Q: The target is a DUF4180 domain-containing protein from Mesorhizobium: MNTLHDMHGHRVLEWQADGNRAPRVLDLIGDTSGYDVDWVMISVSALPQDFFQLKTGVAGEWAQKCVNYGVKLAIIGDVSEPASRSTAFADFAREANRGEQLWFLADKPALAERLARRPAAGTAH
The starting nanobody is: QVQLVESGGGLVQAGGSLRLSCAASGSILEKYNMGWYRQAPGKQRELVAAISKRGIIDYADSVKGRFTLSRDNAKNTVYLQMNSLKPEDTAVYYCNVLTPRSYWGQGTQVTVSS

The predicted pose of the binder on its target:
Amino acid sequence: MNTLHDMHGHRVLEWQADGNRAPRVLDLIGDTSGYDVDWVMISVSALPQDFFQLKTGVAGEWAQKCVNYGVKLAIIGDVSEPASRSTAFADFAREANRGEQLWFLADKPALAERLARRPAAGTAH
Amino acid sequence: QVQLVESGGGLVQAGGSLRLSCAASGSILEKYNMGWYRQAPGKQRELVAAISKRGIIDYADSVKGRFTLSRDNAKNTVYLQMNSLKPEDTAVYYCNVLTPRSYWGQGTQVTVSS
């Protein structure tokens, strides 16, 4: 069940995976229809298990498809354990956090705080 | 507002083909990310094919290899060619933009008999 938030003028869709099927990035992208969103946030626990193994290509697919469809993605939750097991994932997450498209953040307040430092991307429609 | 009208649905036997059309108002197809969705009775609407405004096309796994999305900017129309149709493809099919907000049309019914 998806929830729309306003975080300092940014429209953020909280995306919930359908528990009856494996989460897929195209489903997340498709659920943005009708919301006029700036960002989508997803819980770490809703990601597919192989997301954290970069060699599977899953994280790359999520990042690239979100860019292709103009979706900015915030992954919410603790990634310290997968980062401790994989230097590649730790590097990926650190580099993503330096950009403007994909963020790994501890919680919703962290996302709101980071968005507060940015001008809202769009005007109201 | 973006206005989109779906057409081309019908009744077809399993293994058959249909071509859906999504006609847009004005010359808008390259301005928006667009998608084809379907909704079977009692189920949620799901995205089955999408095209980014730059022309990158993606498909849901359930239709990959069978459905082909194309765009004709001169006719201001997006198409969904549906081949090797299965009874589980039975649904009302809709097209829409991902942003900005648009209203859902009436859709076009596709019924695949076994």

A: None of these binders has been made or assayed, so all structures and binding effects are predictions.

Q: What do A50F and S52W in the binder's CDR2 do?

A: Predicted affinity falls sharply, so the starting design remains the parent. Both small residues sit against target Y69, and the variant has no reliable modelled pose. Two aromatic side chains probably overcrowd that spot.

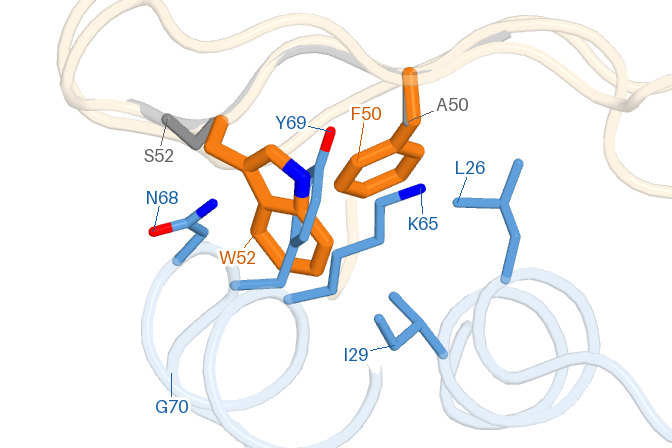
A50F and S52W overlaid on the parent's pose, with old side chains gray, new ones orange and target residues, including K65 and Y69, blue. Here and below, any dashes link polar atoms that lie close in one sampled model; the text follows the consensus of the predictions, so the two can differ.

Q: And I57M, also in CDR2?

A: Computed binding is about level, and the parent stays. Either side chain only grazes target Y69, which may explain the tolerance.

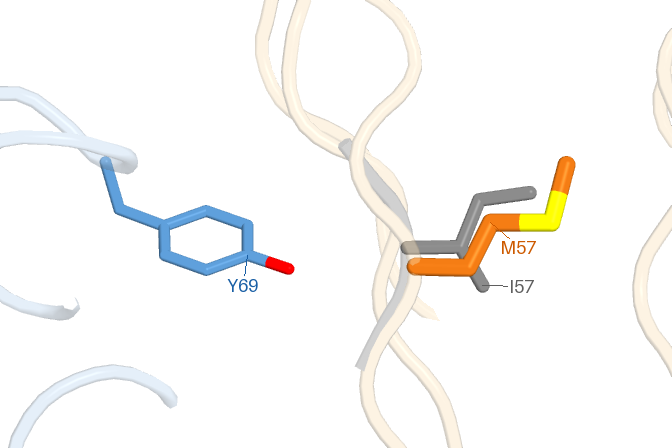
I57M beside target Y69.

Q: How about N96G with L98Y in CDR3?

A: This is a far poorer predicted binder and is dropped. In the parent, N96 brushes target S33, while L98 rests against target I29 and Y69. The variant cannot be placed with confidence. Tyrosine may be too large, or glycine may loosen the loop.

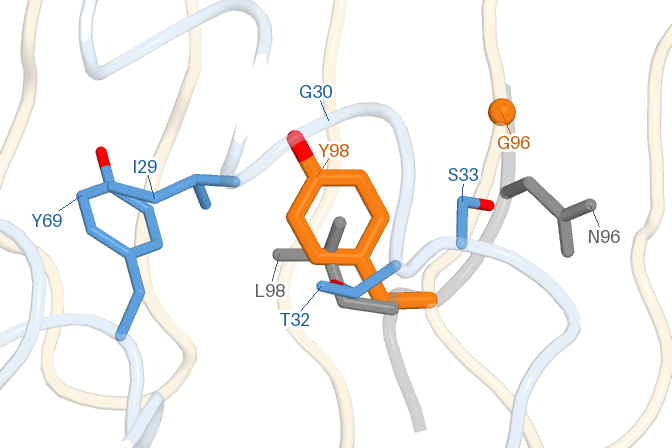
N96G and L98Y near target I29, S33 and Y69.

Q: What happens with R101L in CDR3?

A: Predicted affinity rises, and this variant becomes the parent. Arginine lies against target G34, whereas the leucine's backbone hydrogen-bonds to target S33 and G34. Binder T99 gains backbone bonds to target T32, and the salt bridge with target R24 passes from binder D61 to E46. The benefit may come from how the loop settles.

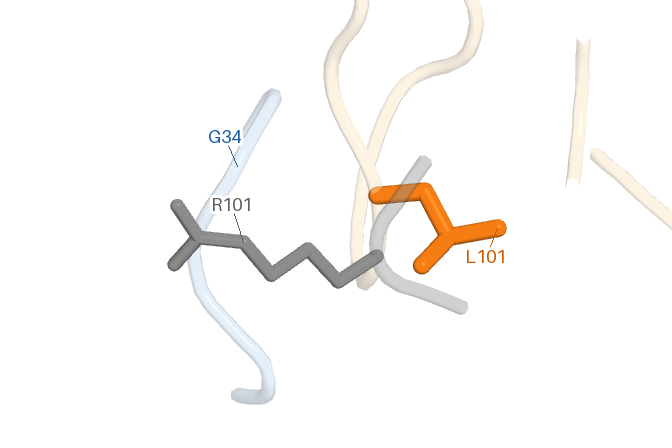
R101L beside target G34.

Q: What about L98F with L101F?

A: The pair is predicted to be harmful and is not kept. F98 contacts target I29 and Y69, where leucine meets I29 and G30. F101 has no stable contact, and the backbone bonds from binder positions 99 and 101 to target T32 and S33 vanish. The rings may displace the loop.

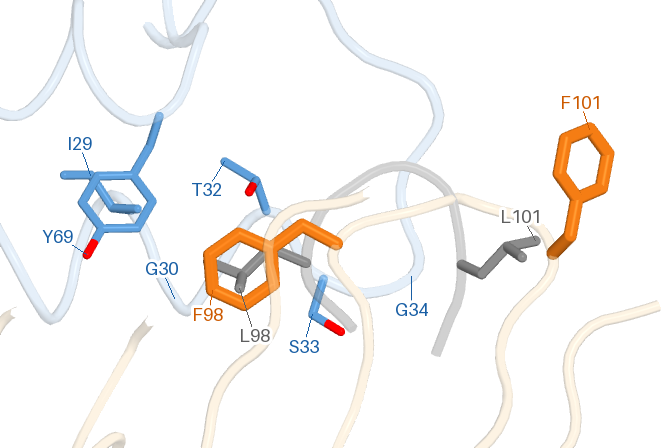
L98F and L101F near target I29, G34 and Y69.

Q: And R54E in CDR2 with T99A in CDR3?

A: Computed binding goes up, and both changes carry forward. E54 just reaches target N68, where arginine has no lasting contact. A99 keeps packing and a backbone bond with target T32 but lacks threonine's bonds to the backbone of target Y35 and V37. These contacts do not explain the gain.

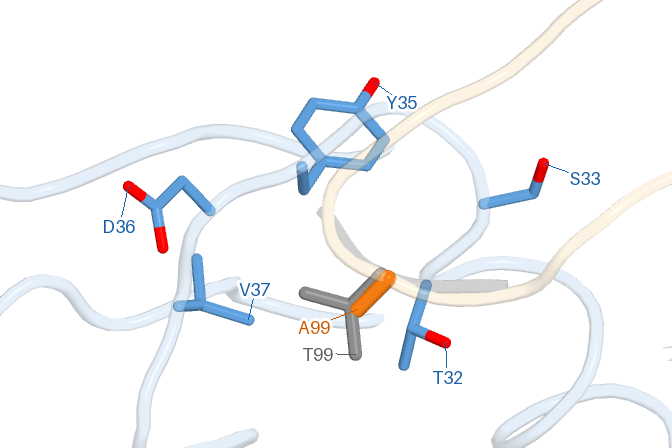
T99A near target T32, Y35 and V37.

Q: How does L98V with L101F fare?

A: It is predicted to bind much more weakly, so the parent stands. The shorter valine keeps target I29 but loses G30 and Y69. F101 only skims target S33 and G34, without leucine's backbone bonds, and binder A99 lets go of target T32. Either change could be responsible.

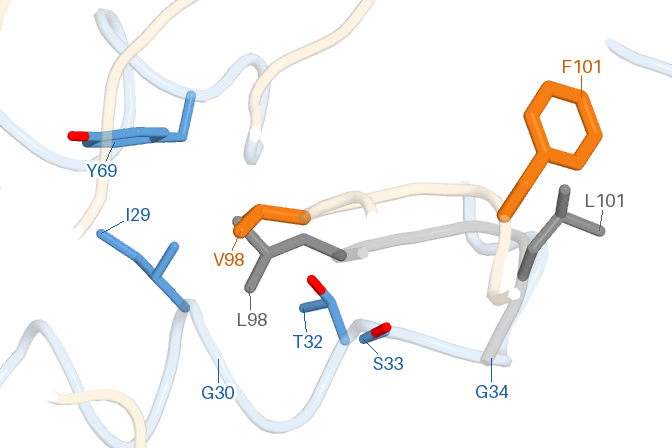
L98V and L101F near target I29, S33 and G34.

Q: What do E54G and L98I give?

A: A poorer predicted binder, which is set aside. Glycine gives up a faint contact with target N68, and binder I56 stops packing there too. I98 holds target I29 and Y69 but not G30. A more flexible CDR2 is one possible cause.

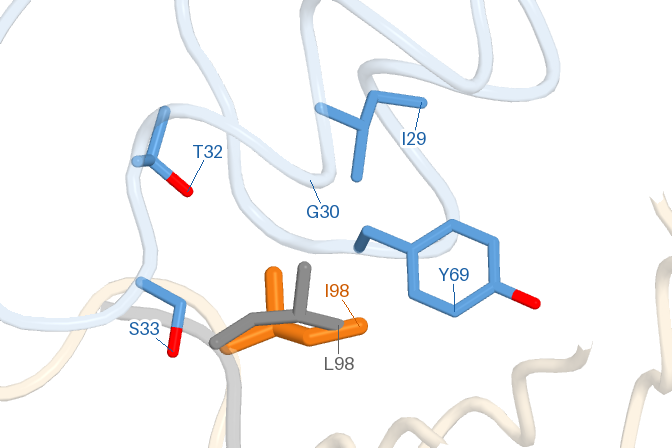
L98I near target I29, G30 and Y69.

Q: And I51Y in CDR2 with P100K in CDR3?

A: Predicted affinity hardly moves, and neither is adopted. Position 51 stays at the fringe of target Y69. K100 trades proline's packing against target D36 for backbone bonds to target G34 and Y35. Lysine has the backbone NH that proline lacks, but the new bonds bring no net gain in this pairing.

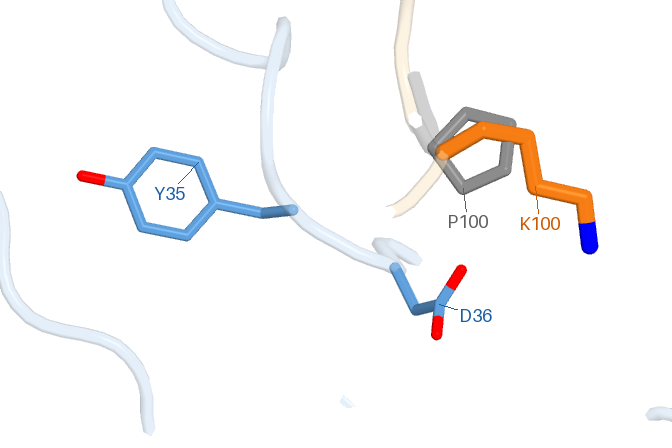
P100K beside target Y35 and D36.

Q: What about I51V alone?

A: It is predicted to be harmless but no help, so the parent stays. Valine, like isoleucine, scarcely meets target Y69. Binder L98 loses packing with target G30 and Y69 at no evident cost.

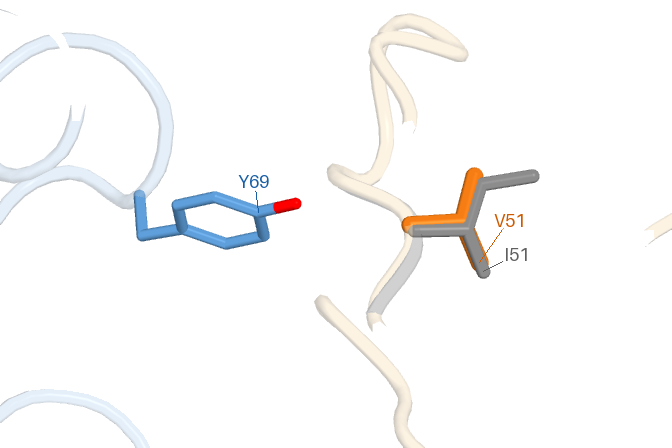
I51V beside target Y69.

Q: What if N33Y in CDR1 accompanies P100K?

A: Computed binding goes down steeply, and the variant is dropped. Y33 lies against target Y69 and G70 but loses asparagine's hydrogen bond to the Y69 backbone. Binder I56 also loses its bond to that tyrosine. K100 makes its backbone bonds and adds a salt bridge to target D36, so N33Y is the likelier cause.

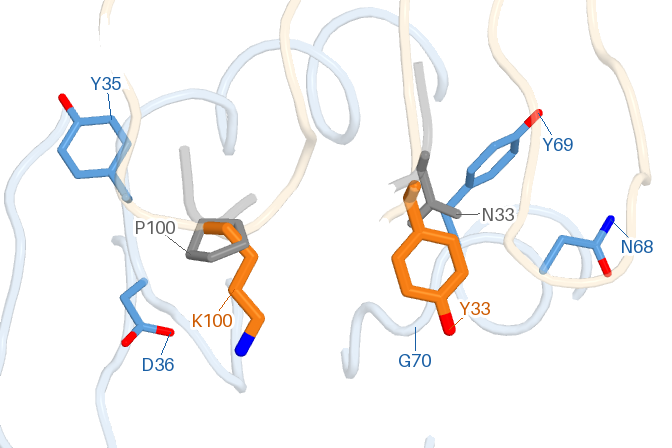
N33Y and P100K with target Y35, D36, Y69 and G70.

Q: And D58G in CDR2 with L98I?

A: This variant is a much poorer predicted binder and is not kept. D58 packs against target L26, K65 and Y69, forming a salt bridge with the lysine and a hydrogen bond with the tyrosine. Glycine offers only a backbone bond to Y69, and I98 touches only target I29. Losing the carboxylate plausibly costs the most.

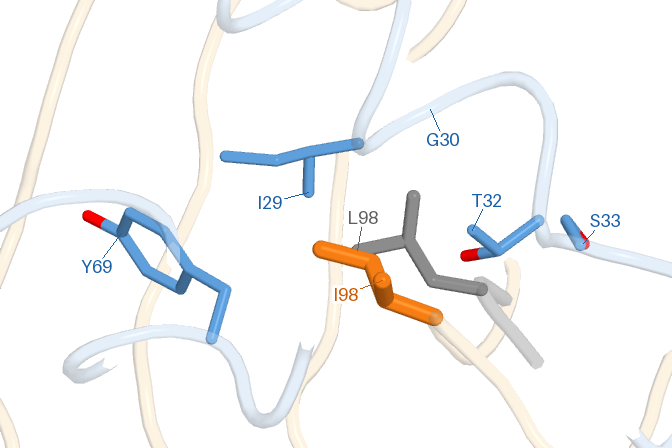
L98I with target I29, S33 and Y69.

Q: How do S52R and D58P fare?

A: They are predicted to be very harmful, leaving the parent in place. No dependable pose emerges. Proline removes the charge that pairs with target K65, and arginine may not fit where serine meets target Y69.

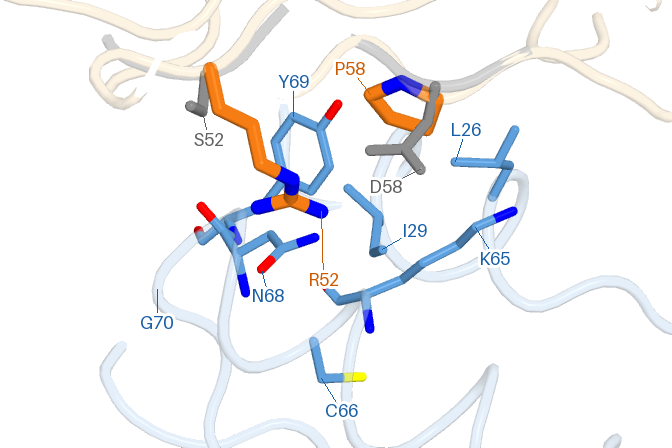
S52R and D58P overlaid on the parent's pose near target L26, K65 and Y69.

Q: What about N96P with L101K?

A: Predicted affinity falls a long way, and both are discarded. Neither new residue holds a steady contact, so N96's light touch on target S33 and L101's backbone bonds to target S33 and G34 are gone. Proline may distort the base of CDR3, though its effect is not isolated.

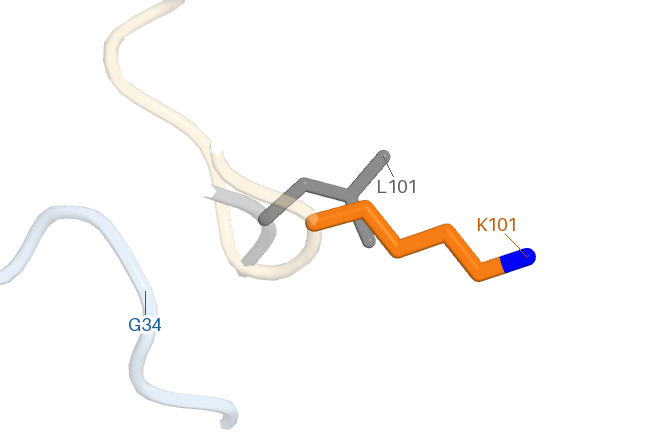
L101K beside target G34.

Q: And A99Q with S102N in CDR3?

A: The variant is predicted to bind more weakly, so the parent stays. Q99 hydrogen-bonds to target T32 and the Y69 backbone, replacing alanine's backbone bond to T32. N102 rests on target G34 instead of bonding to target S33, and binder L101 loses its S33 bond too. The new contacts apparently do not repay those losses.

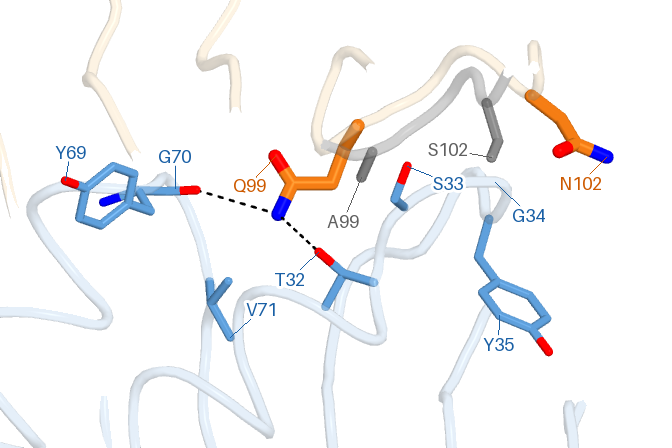
A99Q and S102N near target T32, S33, G34 and Y69.

Q: What does N33V in CDR1 do on its own?

A: Computed binding goes down sharply, and the change is not kept. The binder's asparagine rests against target Y69 and hydrogen-bonds to its backbone, which valine's nonpolar side chain cannot do. The variant has no trustworthy pose to inspect, but the tyrosine tried here also lacks that bond, which suggests that the bond matters.

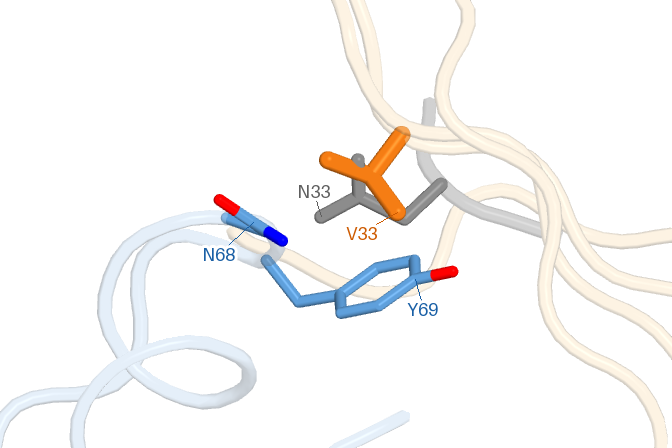
N33V beside target N68 and Y69.

Q: What happens when L98I is paired with P100K?

A: It is predicted to bind more tightly and becomes the parent. I98 keeps target I29 and Y69 while losing G30, and K100 swaps packing on target D36 for backbone bonds to G34 and Y35. Binder A99 gains a backbone bond to target V37, and framework Y37 gains packing and a hydrogen bond with target S33. Neither change brings a gain with its earlier partners, so they may cooperate, or those partners may mask a benefit.

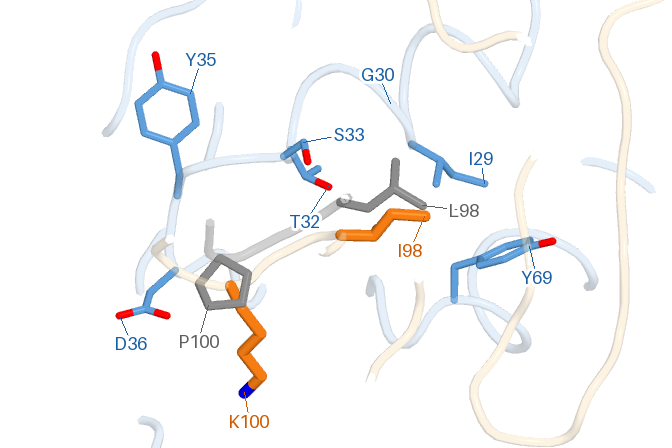
L98I and P100K near target I29, Y35, D36 and Y69.

Q: And Y59F in CDR2?

A: Predicted affinity is essentially unchanged, so the parent stays. Either ring makes only glancing contact with target L26, and the tyrosine's hydroxyl seems to add little to the interface.

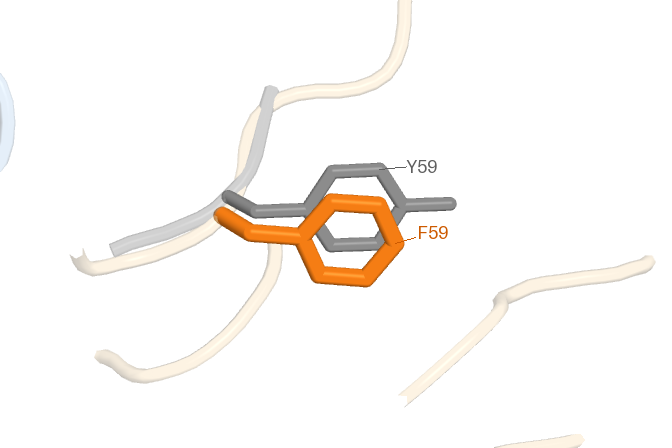
Y59F, with no target residue near enough to be drawn.

Q: How about A99V with L101A in CDR3?

A: This is a poorer predicted binder, and neither change is adopted. V99 keeps the backbone bond to target T32 and adds packing there, but loses alanine's backbone bond to target V37. A101 retains leucine's backbone bond to target D36 and adds one to target Y35. Target S33 loses its hydrogen bond with binder Y37 and gains one with binder N96. With gains and losses this mixed, the contacts do not clearly explain the drop.

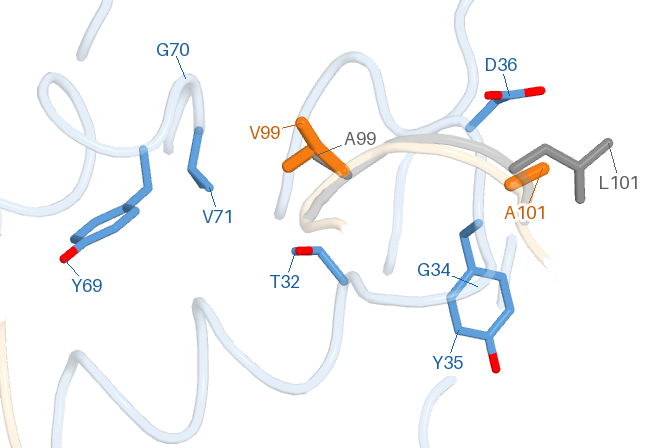
A99V and L101A near target T32, Y35 and D36.

Q: Which design comes out best overall?

A: It is the one carrying R54E, L98I, T99A, P100K and R101L, a far better predicted binder than the start, with a confidently modelled interface. Its sequence is: QVQLVESGGGLVQAGGSLRLSCAASGSILEKYNMGWYRQAPGKQRELVAAISKEGIIDYADSVKGRFTLSRDNAKNTVYLQMNSLKPEDTAVYYCNVIAKLSYWGQGTQVTVSS

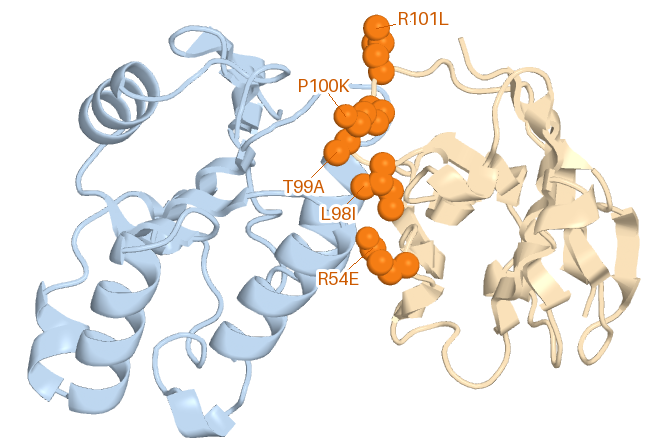
The whole final complex, with the target pale blue, the binder pale orange and the side chains that differ from the start as orange spheres.

Q: What does this target want from a binder?

A: The predictions favor a close fit around target Y69. On the binder, that means an asparagine at 33 to bond with the tyrosine's backbone, small residues at 50 and 52, and an aspartate at 58 that bonds to Y69 and pairs with target K65. Binder I56 adds packing on target N68. Position 98 seems to suit a medium-sized aliphatic side chain against target I29 and Y69, either leucine or, alongside K100, isoleucine.

They also favor a CDR3 whose backbone can hydrogen-bond along the target stretch from T32 to V37, as it does with V97, A99, K100 and L101. Framework Y37, L47 and W104 supply aromatic and nonpolar surface against target L26, G30 and S33. Binder positions 51, 57 and 59 lie at the margin and tolerate the changes tried.

The predictions disfavor replacing binder N33 or D58, bulky residues at 50 and 52, aromatic rings at 98 and 101, and glycine or proline at 96. Of those changes, only N33V appears alone, so the other cautions are inferred from pairs.